# Mutating an antibody Fv against a Pedobacter response regulator

The target, a response regulator from Pedobacter: MNKRILTIEDDPDILAILEIVFQEEGFEFISNSKGMTADEITLVHPDLVLLDVRIFGFEKTGAQICKELKQNAETRNLPIILLSAEQNLAQLAEACGADHYINKPFDIDDVVKVVNQFAS

The starting Fv (chains numbered sequentially; H: marks heavy, L: light, and target residues have no prefix): VH: QVQLVQSGAEVKKPGASVKLSCKASGFTFTKSRISWVRQAPGQGLEWMGEIGPGDGGTNYAQKFQGRVTITADTSTSTAYMELSSLRSEDTAVYYCARVVSKKGSGSSDYLYDFFDSWGQGTLVTVSS VL: DIQMTQSPSSLSASVGDKVTITCHASQGIYNELAWYQQKPGKAPKPLIYAASSLESGVPSRFSGGGSGADYTLTISSLQPEDFATYYCQQTFSLRYTFGQGTKVEIK

The two are predicted to dock like this:
């Protein structure tokens, strides 16, 4: 079975590009544009989560979702990578326990490299 | 109704370890998290770490990483904190506290953490 | 770790005064801030969570405000039982941190 990458991102252009790129890398691409709770993410059974910090209309930021996943022993080892334009993204990633972060705008090759590194 | 009852005061020599207990009652132990906080004489509150007894997940303050171990026994509803390689500056009152998540104001279902119930504290004195 | 800095470290006030204590976080914490009251020899008592939500049984003279990295605790009319040390706490990070405390003393 191919590794499953869940991307939570409300920008349809980013989702479209990531779908093409990750499918070419042999990943199963699952996306959500509205936001998901930690329980809903667990039910997807992803091998890695790409997670935007600002999710329009959702009750939690990506940093808060990440913190919840990292507080639970069942999901704390799930690789979580923040993908965001937030100015303090490195500080947010450290605070919530994210495994890595990628600033927007991003280089596709860097995203692929990071995802291949953490999705094992 | 909600209670956290801590073990009694301890006197230790430098280099020793101490293991404190915190017995919970009046709530579902496996659905909450338990934090440990210390307070040196005349000083402020210092968070040490926490455990989720239901899943065994722990988080520790960076200052205590490698010296503190927090565990829980769900059969007795008791959390434990062990601090090793004690020094005189570890002399403090040690509290356990229940971490709860509640909605704030507004229409969101977002839950905010805080410490709603605290144990009575355990004095640990480290002296030669 | 997120550093929490309270101001002032101590203050003297009279019964009936309005008291304001500030808490500054080294980064934004998205209103994940709590306030506690502690009297000598006692465990801390929760006052406020989610920056502005009063815990059950806390008198309405206590209020919380602020956003981002800067928060306040206000006591609108200080009472004799309010002389205590007050602590803020961020709960945004996996590693919680407290402010250093503000001692409110009788003038």
């Amino acid at each position: 079975m191919n590794k499953r990458i869940l991307t939570i991102e409300d920008d349809p252009d980013i989702l479209a590009i990531l779908e093409i790129v990750f499918q070419e890398e042999g990943f199963e691409f699952i996306s959500n544009s509205k936001g998901m709770t930690a329980d809903e993410i667990t039910l997807v059974h992803p091998d890695l989560v790409l997670l935007d910090v600002r999710i329009f209309g959702f009750e939690k930021t990506g940093a808060q979702i990440c913190k919840e996943l990292k507080q639970n022993a069942e999901t704390r080892n799930l690789p979580i990578i923040l993908l965001s334009a937030e100015q303090n993204l490195a500080q947010l990633a450290e605070a919530c326990g994210a495994d890595h972060y990628i600033n927007k705008p991003f280089d596709i090759d860097d995203v692929v490299k990071v995802v291949n590194q953490f999705a094992s | 109704q909600v209670q956290l009852v801590q073990s009694g005061a301890e006197v230790k020599k430098p280099g020793a370890s101490v293991k404190l207990s915190c017995k919970a009652s009046g709530f579902t132990f496996t659905k909450s998290r338990i934090s440990w906080v210390r307070q040196a004489p005349g000083q402020g509150l210092e968070w040490m770490g926490e455990i989720g007894p239901g899943d065994g997940g722990t988080n520790y303050a960076q200052k205590f990483q490698g010296r503190v171990t927090i565990t829980a026994d769900t059969s007795t509803s008791t959390a434990y904190m062990e601090l090793s390689s004690l020094r005189s500056e570890d002399t403090a009152v040690y509290y356990c506290a229940r971490v709860v998540s509640k909605k704030g104001s507004g229409s969101s279902d977002y839950l905010y953490d805080f410490f709603d119930s605290w144990g009575q504290g355990t004095l640990v004195t480290v002296s030669s | 770790d997120i550093q929490m800095t309270q101001s002032p470290s101590s203050l003297s006030a009279s019964v009936g005064d309005k008291v304001t204590i500030t808490c500054h976080a080294s980064q934004g914490i998205y209103n994940e801030l709590a306030w506690y009251q502690q009297k000598p020899g006692k465990a801390p008592k929760p006052l406020i969570y989610a920056a502005s939500s009063l815990e059950s049984g806390v008198p309405s003279r206590f209020s919380g405000g602020g956003s981002g990295a800067d928060y306040t605790l206000t006591i609108s009319s200080l009472q004799p039982e309010d002389f205590a040390t007050y602590y803020c706490q961020q709960t945004f990070s996996l590693r919680y941190t407290f402010g250093q405390g503000t001692k409110v003393e009788i003038k």

All structures and outcomes here were computed by modelling and comparing interfaces, and none was measured.

## Design 1: H:D55Y and L:S93I

H:Asp55 in CDR-H2 rested against Asn72, while L:Ser93 in CDR-L3 touched Ala95 and hydrogen-bonded to its backbone. Replacing them with tyrosine and isoleucine was predicted to be very harmful, so the starting sequence stayed. No reliable pose emerged; perhaps one or both sites could not accommodate the added bulk.

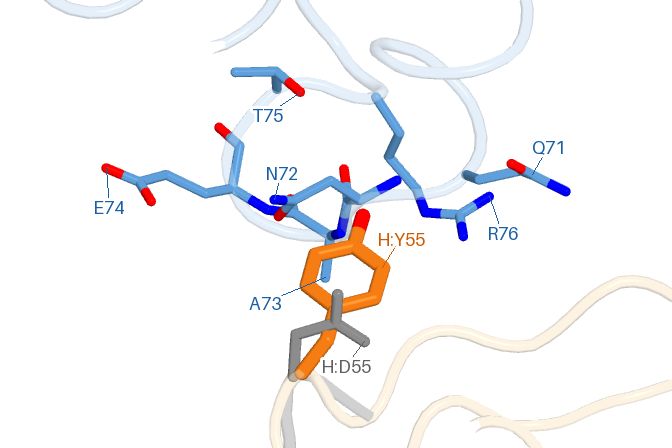
H:D55Y overlaid on the earlier pose near Asn72, Ala73 and Arg76, with the old side chain gray, the new one orange and target residues blue. In every panel, a dashed line is a polar contact in that particular model; the discussion ignores those that don't recur across predictions.

## Design 2: H:Y110F and L:F92V

H:Tyr110 in CDR-H3, which lay against Lys60 and Gln64, lost its hydroxyl. L:Phe92, which covered Ala63, Leu92 and Ala95, shrank to valine. The modelled interface improved, making this the best design so far.

H:Phe110 settled against Glu59, Lys60 and Thr61, whereas L:Val92 only grazed the target. Elsewhere, H:Arg33 reached Gln71, L:Tyr96 met Lys67, and H:Asp55 hydrogen-bonded to the Ala73 backbone. The less polar ring may have seated better, though neither mutation was tested alone.

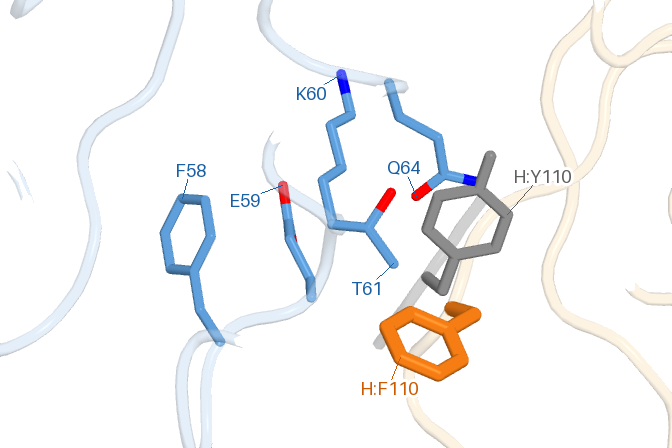
H:Y110F beside Glu59, Lys60, Thr61 and Gln64, with the old binder overlaid on the new pose.

## Design 3: H:L111K and L:T91A

H:Leu111 touched Lys60 and made a backbone hydrogen bond to Gln64; L:Thr91 made one to Lys67. With lysine and alanine in their places, predicted binding was reduced, and the pair was dropped.

L:Ala91 kept its bond, which needed no side chain, but H:Lys111 found no lasting partner. Either the lost leucine contacts or lost loop support from threonine could have been responsible.

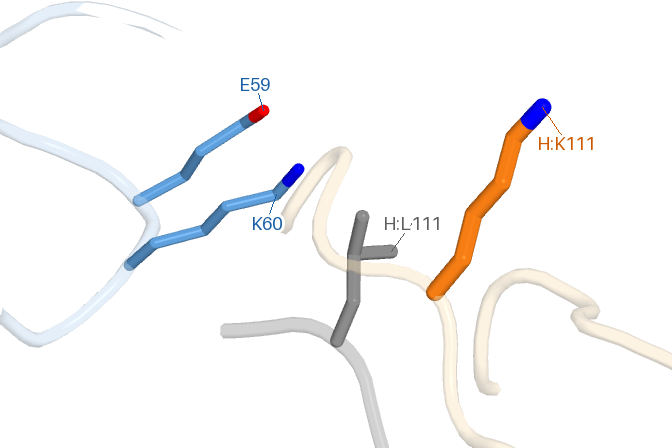
H:L111K near Glu59 and Lys60.

## Design 4: H:D109Y, H:L111K and L:V92F

H:Asp109, which brushed Glu59, became tyrosine. H:Leu111, still contacting Lys60 and Gln64, again became lysine, and L:Val92, skimming Lys67, Leu92 and Ala95, reverted to phenylalanine. The combination was predicted to be helpful and became the best design so far.

L:Phe92 covered Ala63, Gln64, Leu92 and Ala95, H:Lys111 made a backbone hydrogen bond to Lys60, and H:Tyr109 had no stable contact. H:Phe110 gained Phe58 and H:Tyr112 gained Lys60, while heavy-chain contacts with Gln71, Asn72 and Arg76 were lost. Refilling a largely hydrophobic patch and removing a negative charge near Glu59 may both have contributed.

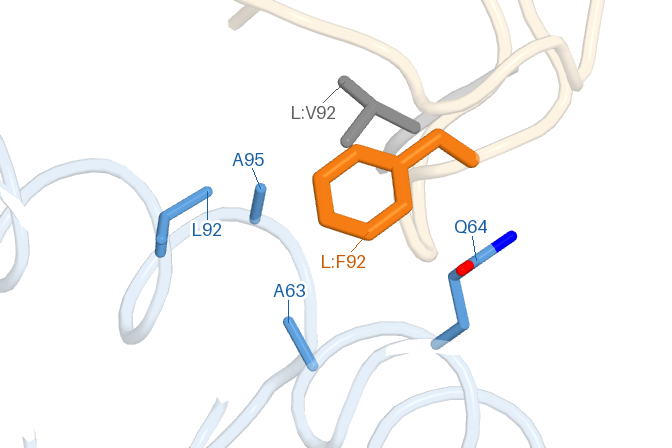
L:V92F among Ala63, Gln64, Leu92 and Ala95.

## Design 5: H:S107E, H:Y112D and L:S93F

Acidic residues replaced H:Ser107, which hydrogen-bonded to Glu59, and H:Tyr112, which leaned on Lys60. Phenylalanine replaced L:Ser93 beside Ala95. The modelled interface deteriorated, and none was kept.

In a shifted pose, L:Phe93 touched Glu94 and Ala95, but neither acid held a contact, and H:Phe110 left Phe58. Repulsion from Glu59 plausibly loosened CDR-H3.

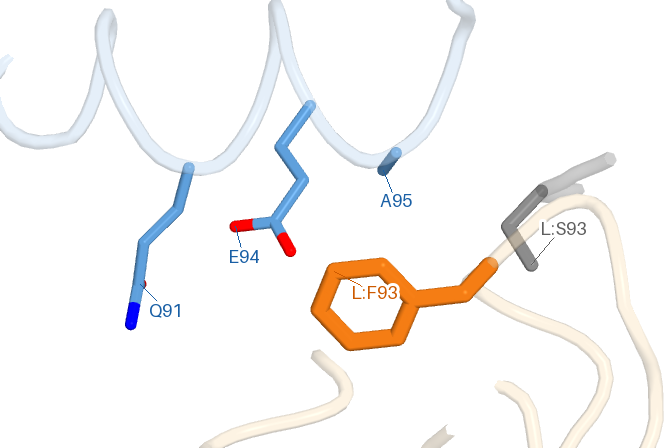
L:S93F near Gln91, Glu94 and Ala95.

## Design 6: H:D55I and H:F110D

H:Asp55, bonded to the Ala73 backbone, became isoleucine, while H:Phe110, lying across Phe58, Glu59 and Lys60, became aspartate. Predicted binding was sharply reduced, and both were discarded.

H:Ile55 touched Asn72 and bonded to Ala73 backbone to backbone. H:Asp110 only skimmed Lys60 and Glu68, and H:Lys111 and H:Tyr112 both lost Lys60. Trading a broad ring for a small charge near acidic residues probably unseated the loop.

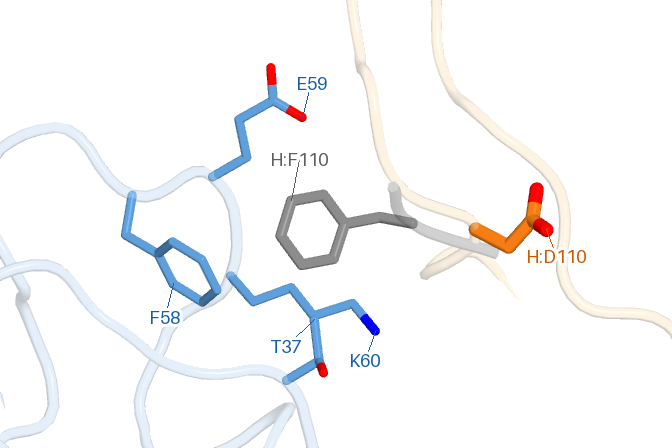
H:F110D with Thr37, Phe58, Glu59 and Lys60.

## Design 7: L:Y30Q and L:L94E

L:Tyr30 in CDR-L1 contacted Thr61, Gln64 and Leu92. L:Leu94 nestled among Lys67, Lys70, Gln71 and Cys96, its backbone bonded to that of Ala95. Substituting glutamine and glutamate was predicted to be severely harmful, so design 4 stood.

The complex could not be modelled with confidence. Nearby lysines might seem to invite glutamate, but their long hydrocarbon stems may suit leucine better.

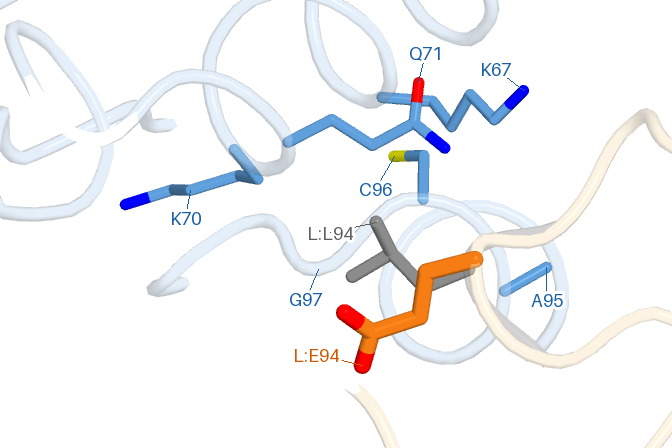
L:L94E overlaid on the earlier pose among Lys67, Lys70, Gln71 and Cys96.

## Design 8: H:D55E, H:S107N and L:S93Q

Three polar residues grew longer: H:Asp55 at Ala73, H:Ser107 at Glu59 and L:Ser93 at Ala95. The modelled interface deteriorated greatly, and the mutations were set aside. Without a trustworthy pose the cause remained unclear, although even conservative lengthening can push a hydrogen-bonding group past its partner.

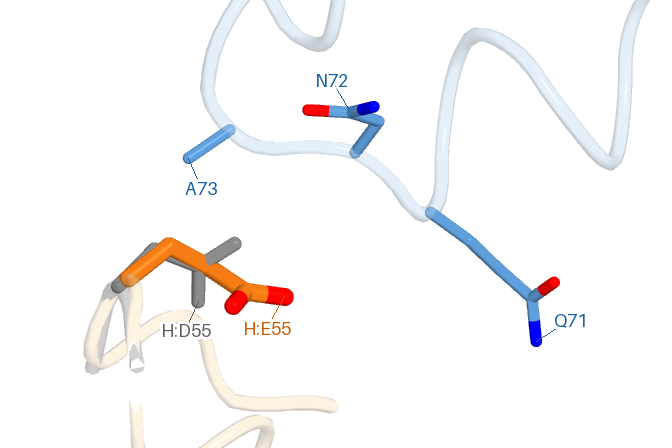
H:D55E overlaid on the earlier pose beside Gln71, Asn72 and Ala73.

## Design 9: H:D55N and L:L94I

H:Asp55, at the Ala73 backbone, became neutral asparagine. L:Leu94, among Lys67, Lys70, Gln71 and Cys96, became its isomer isoleucine. This pair was predicted to be harmful and was not retained.

H:Asn55 hydrogen-bonded to Asn72 instead, and L:Ile94 lost Lys70 and Gln71, possibly because branching nearer the backbone changed its reach. New bonds from H:Thr58 and H:Asn59 to Arg76, and a salt bridge from L:Glu32 to Lys67, apparently did not compensate.

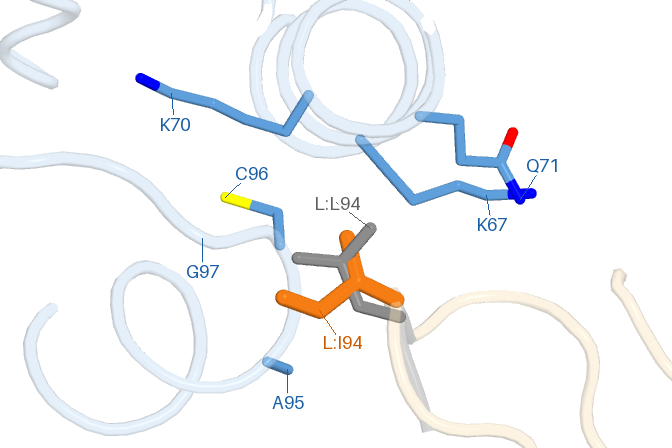
L:L94I with Lys67, Lys70, Gln71 and Cys96.

## Design 10: H:D55R and H:F114Y

Arginine reversed the charge of H:Asp55 beside Ala73, and tyrosine replaced H:Phe114, which had no regular target contact. Predicted binding was greatly reduced, leaving design 4 in place. No dependable pose was found. Arginine may have fitted poorly, or the added hydroxyl may have disturbed the antibody's own packing.

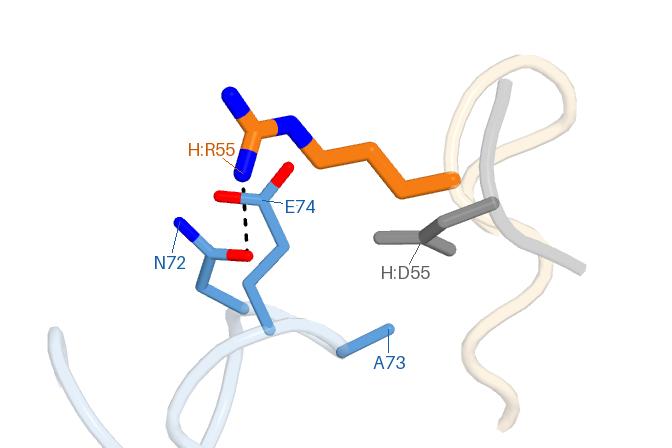
H:D55R near Asn72, Ala73 and Glu74.

## Design 11: H:F110Y and L:S93T

H:Phe110, against Phe58, Glu59 and Lys60, regained its hydroxyl, and L:Ser93, against Ala95, gained a methyl group. The modelled interface deteriorated badly, and both mutations were rejected.

The pose was too uncertain to interpret. Since tyrosine had been accommodated in the starting design, crowding by threonine or the altered CDR-H3 surroundings may have mattered.

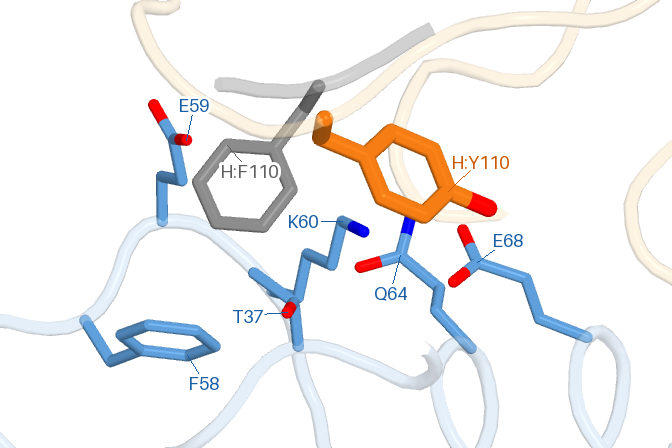
H:F110Y near Phe58, Glu59, Lys60 and Gln64.

## Design 12: H:F110H and L:S93E

The same positions changed again: H:Phe110, spanning Phe58 to Lys60, to histidine, and L:Ser93, on Ala95, to glutamate. The pair was predicted to be highly harmful and was dropped. No convincing pose resulted, but histidine offers less nonpolar surface, and glutamate may have been too large for serine's site.

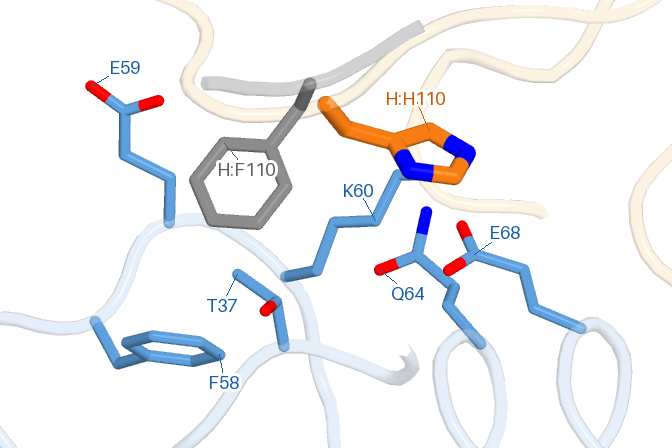
H:F110H overlaid on the earlier pose near Phe58, Glu59 and Lys60.

## Design 13: H:S32D and L:N31G

H:Ser32 in CDR-H1 and L:Asn31 in CDR-L1, neither in sustained contact with the target, became aspartate and glycine. Predicted binding was improved, and this became the best design so far.

Neither new residue engaged the target, so direct contacts did not explain the gain. Next door, H:Arg33 regained Gln71 and L:Tyr30 lost its backbone bond to Gln64, suggesting an indirect effect on loop shape.

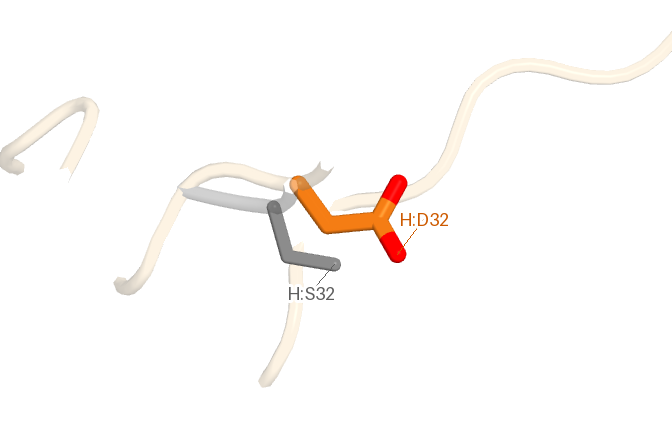
H:S32D, with no target residue close enough to be drawn.

## Design 14: H:R33S and L:Q27T

H:Arg33 lay against Gln71 and hydrogen-bonded to it, while sitting near the similarly charged Lys67. L:Gln27 brushed Gln91, Leu92 and Ala95. With serine and threonine there, the modelled interface deteriorated, and neither was kept.

H:Ser33 fell out of contact, while L:Thr27 hydrogen-bonded to Asn88. H:Asp55 exchanged its Ala73 bond for a salt bridge with Arg76. Arginine's hold on Gln71 may have been worth more than relief from repulsion.

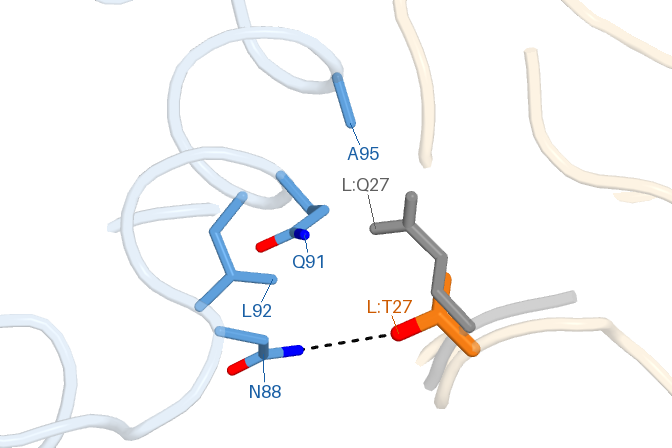
L:Q27T with Asn88, Gln91, Leu92 and Ala95.

## What the predictions favored

Design 13 was the best overall, with predicted binding greatly improved over the start. It carried H:S32D, H:D109Y, H:Y110F, H:L111K and L:N31G.

Its sequence: VH: QVQLVQSGAEVKKPGASVKLSCKASGFTFTKDRISWVRQAPGQGLEWMGEIGPGDGGTNYAQKFQGRVTITADTSTSTAYMELSSLRSEDTAVYYCARVVSKKGSGSSYFKYDFFDSWGQGTLVTVSS VL: DIQMTQSPSSLSASVGDKVTITCHASQGIYGELAWYQQKPGKAPKPLIYAASSLESGVPSRFSGGGSGADYTLTISSLQPEDFATYYCQQTFSLRYTFGQGTKVEIK

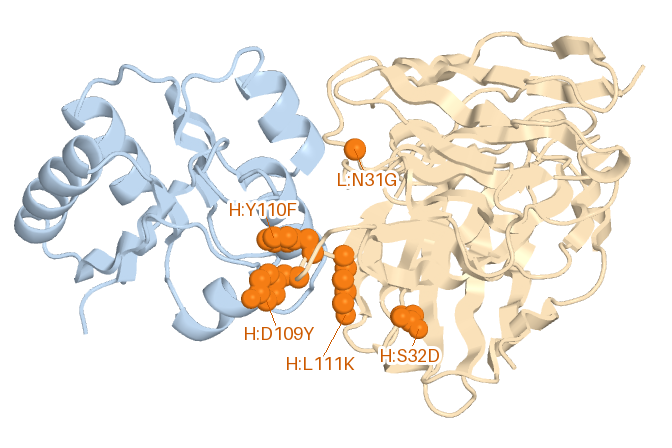
The final complex, with the target pale blue, the binder pale orange and side chains that differ from the start as orange spheres.

The predictions favored aromatic or hydrophobic side chains at the main packing sites: H:Phe110 on Thr37 and Phe58 to Lys60, H:Tyr112 on Lys60, L:Tyr30 and L:Phe92 around Gln64 and Leu92, and L:Leu94 among Lys67, Lys70, Gln71 and Cys96. Polar contacts surrounded these. H:Asp113 paired with Lys67, H:Arg33, H:Glu50 and L:Tyr96 hydrogen-bonded to Gln71, and the short H:Asp55, H:Ser107 and L:Ser93 bonded to Ala73, Glu59 and Ala95, respectively.

They disfavored extra acids in CDR-H3 near Glu59, polar replacements at the packing sites, larger residues at L:Ser93, and every replacement tried for H:Asp55. Because mutations always came in groups, each of these preferences remained an inference.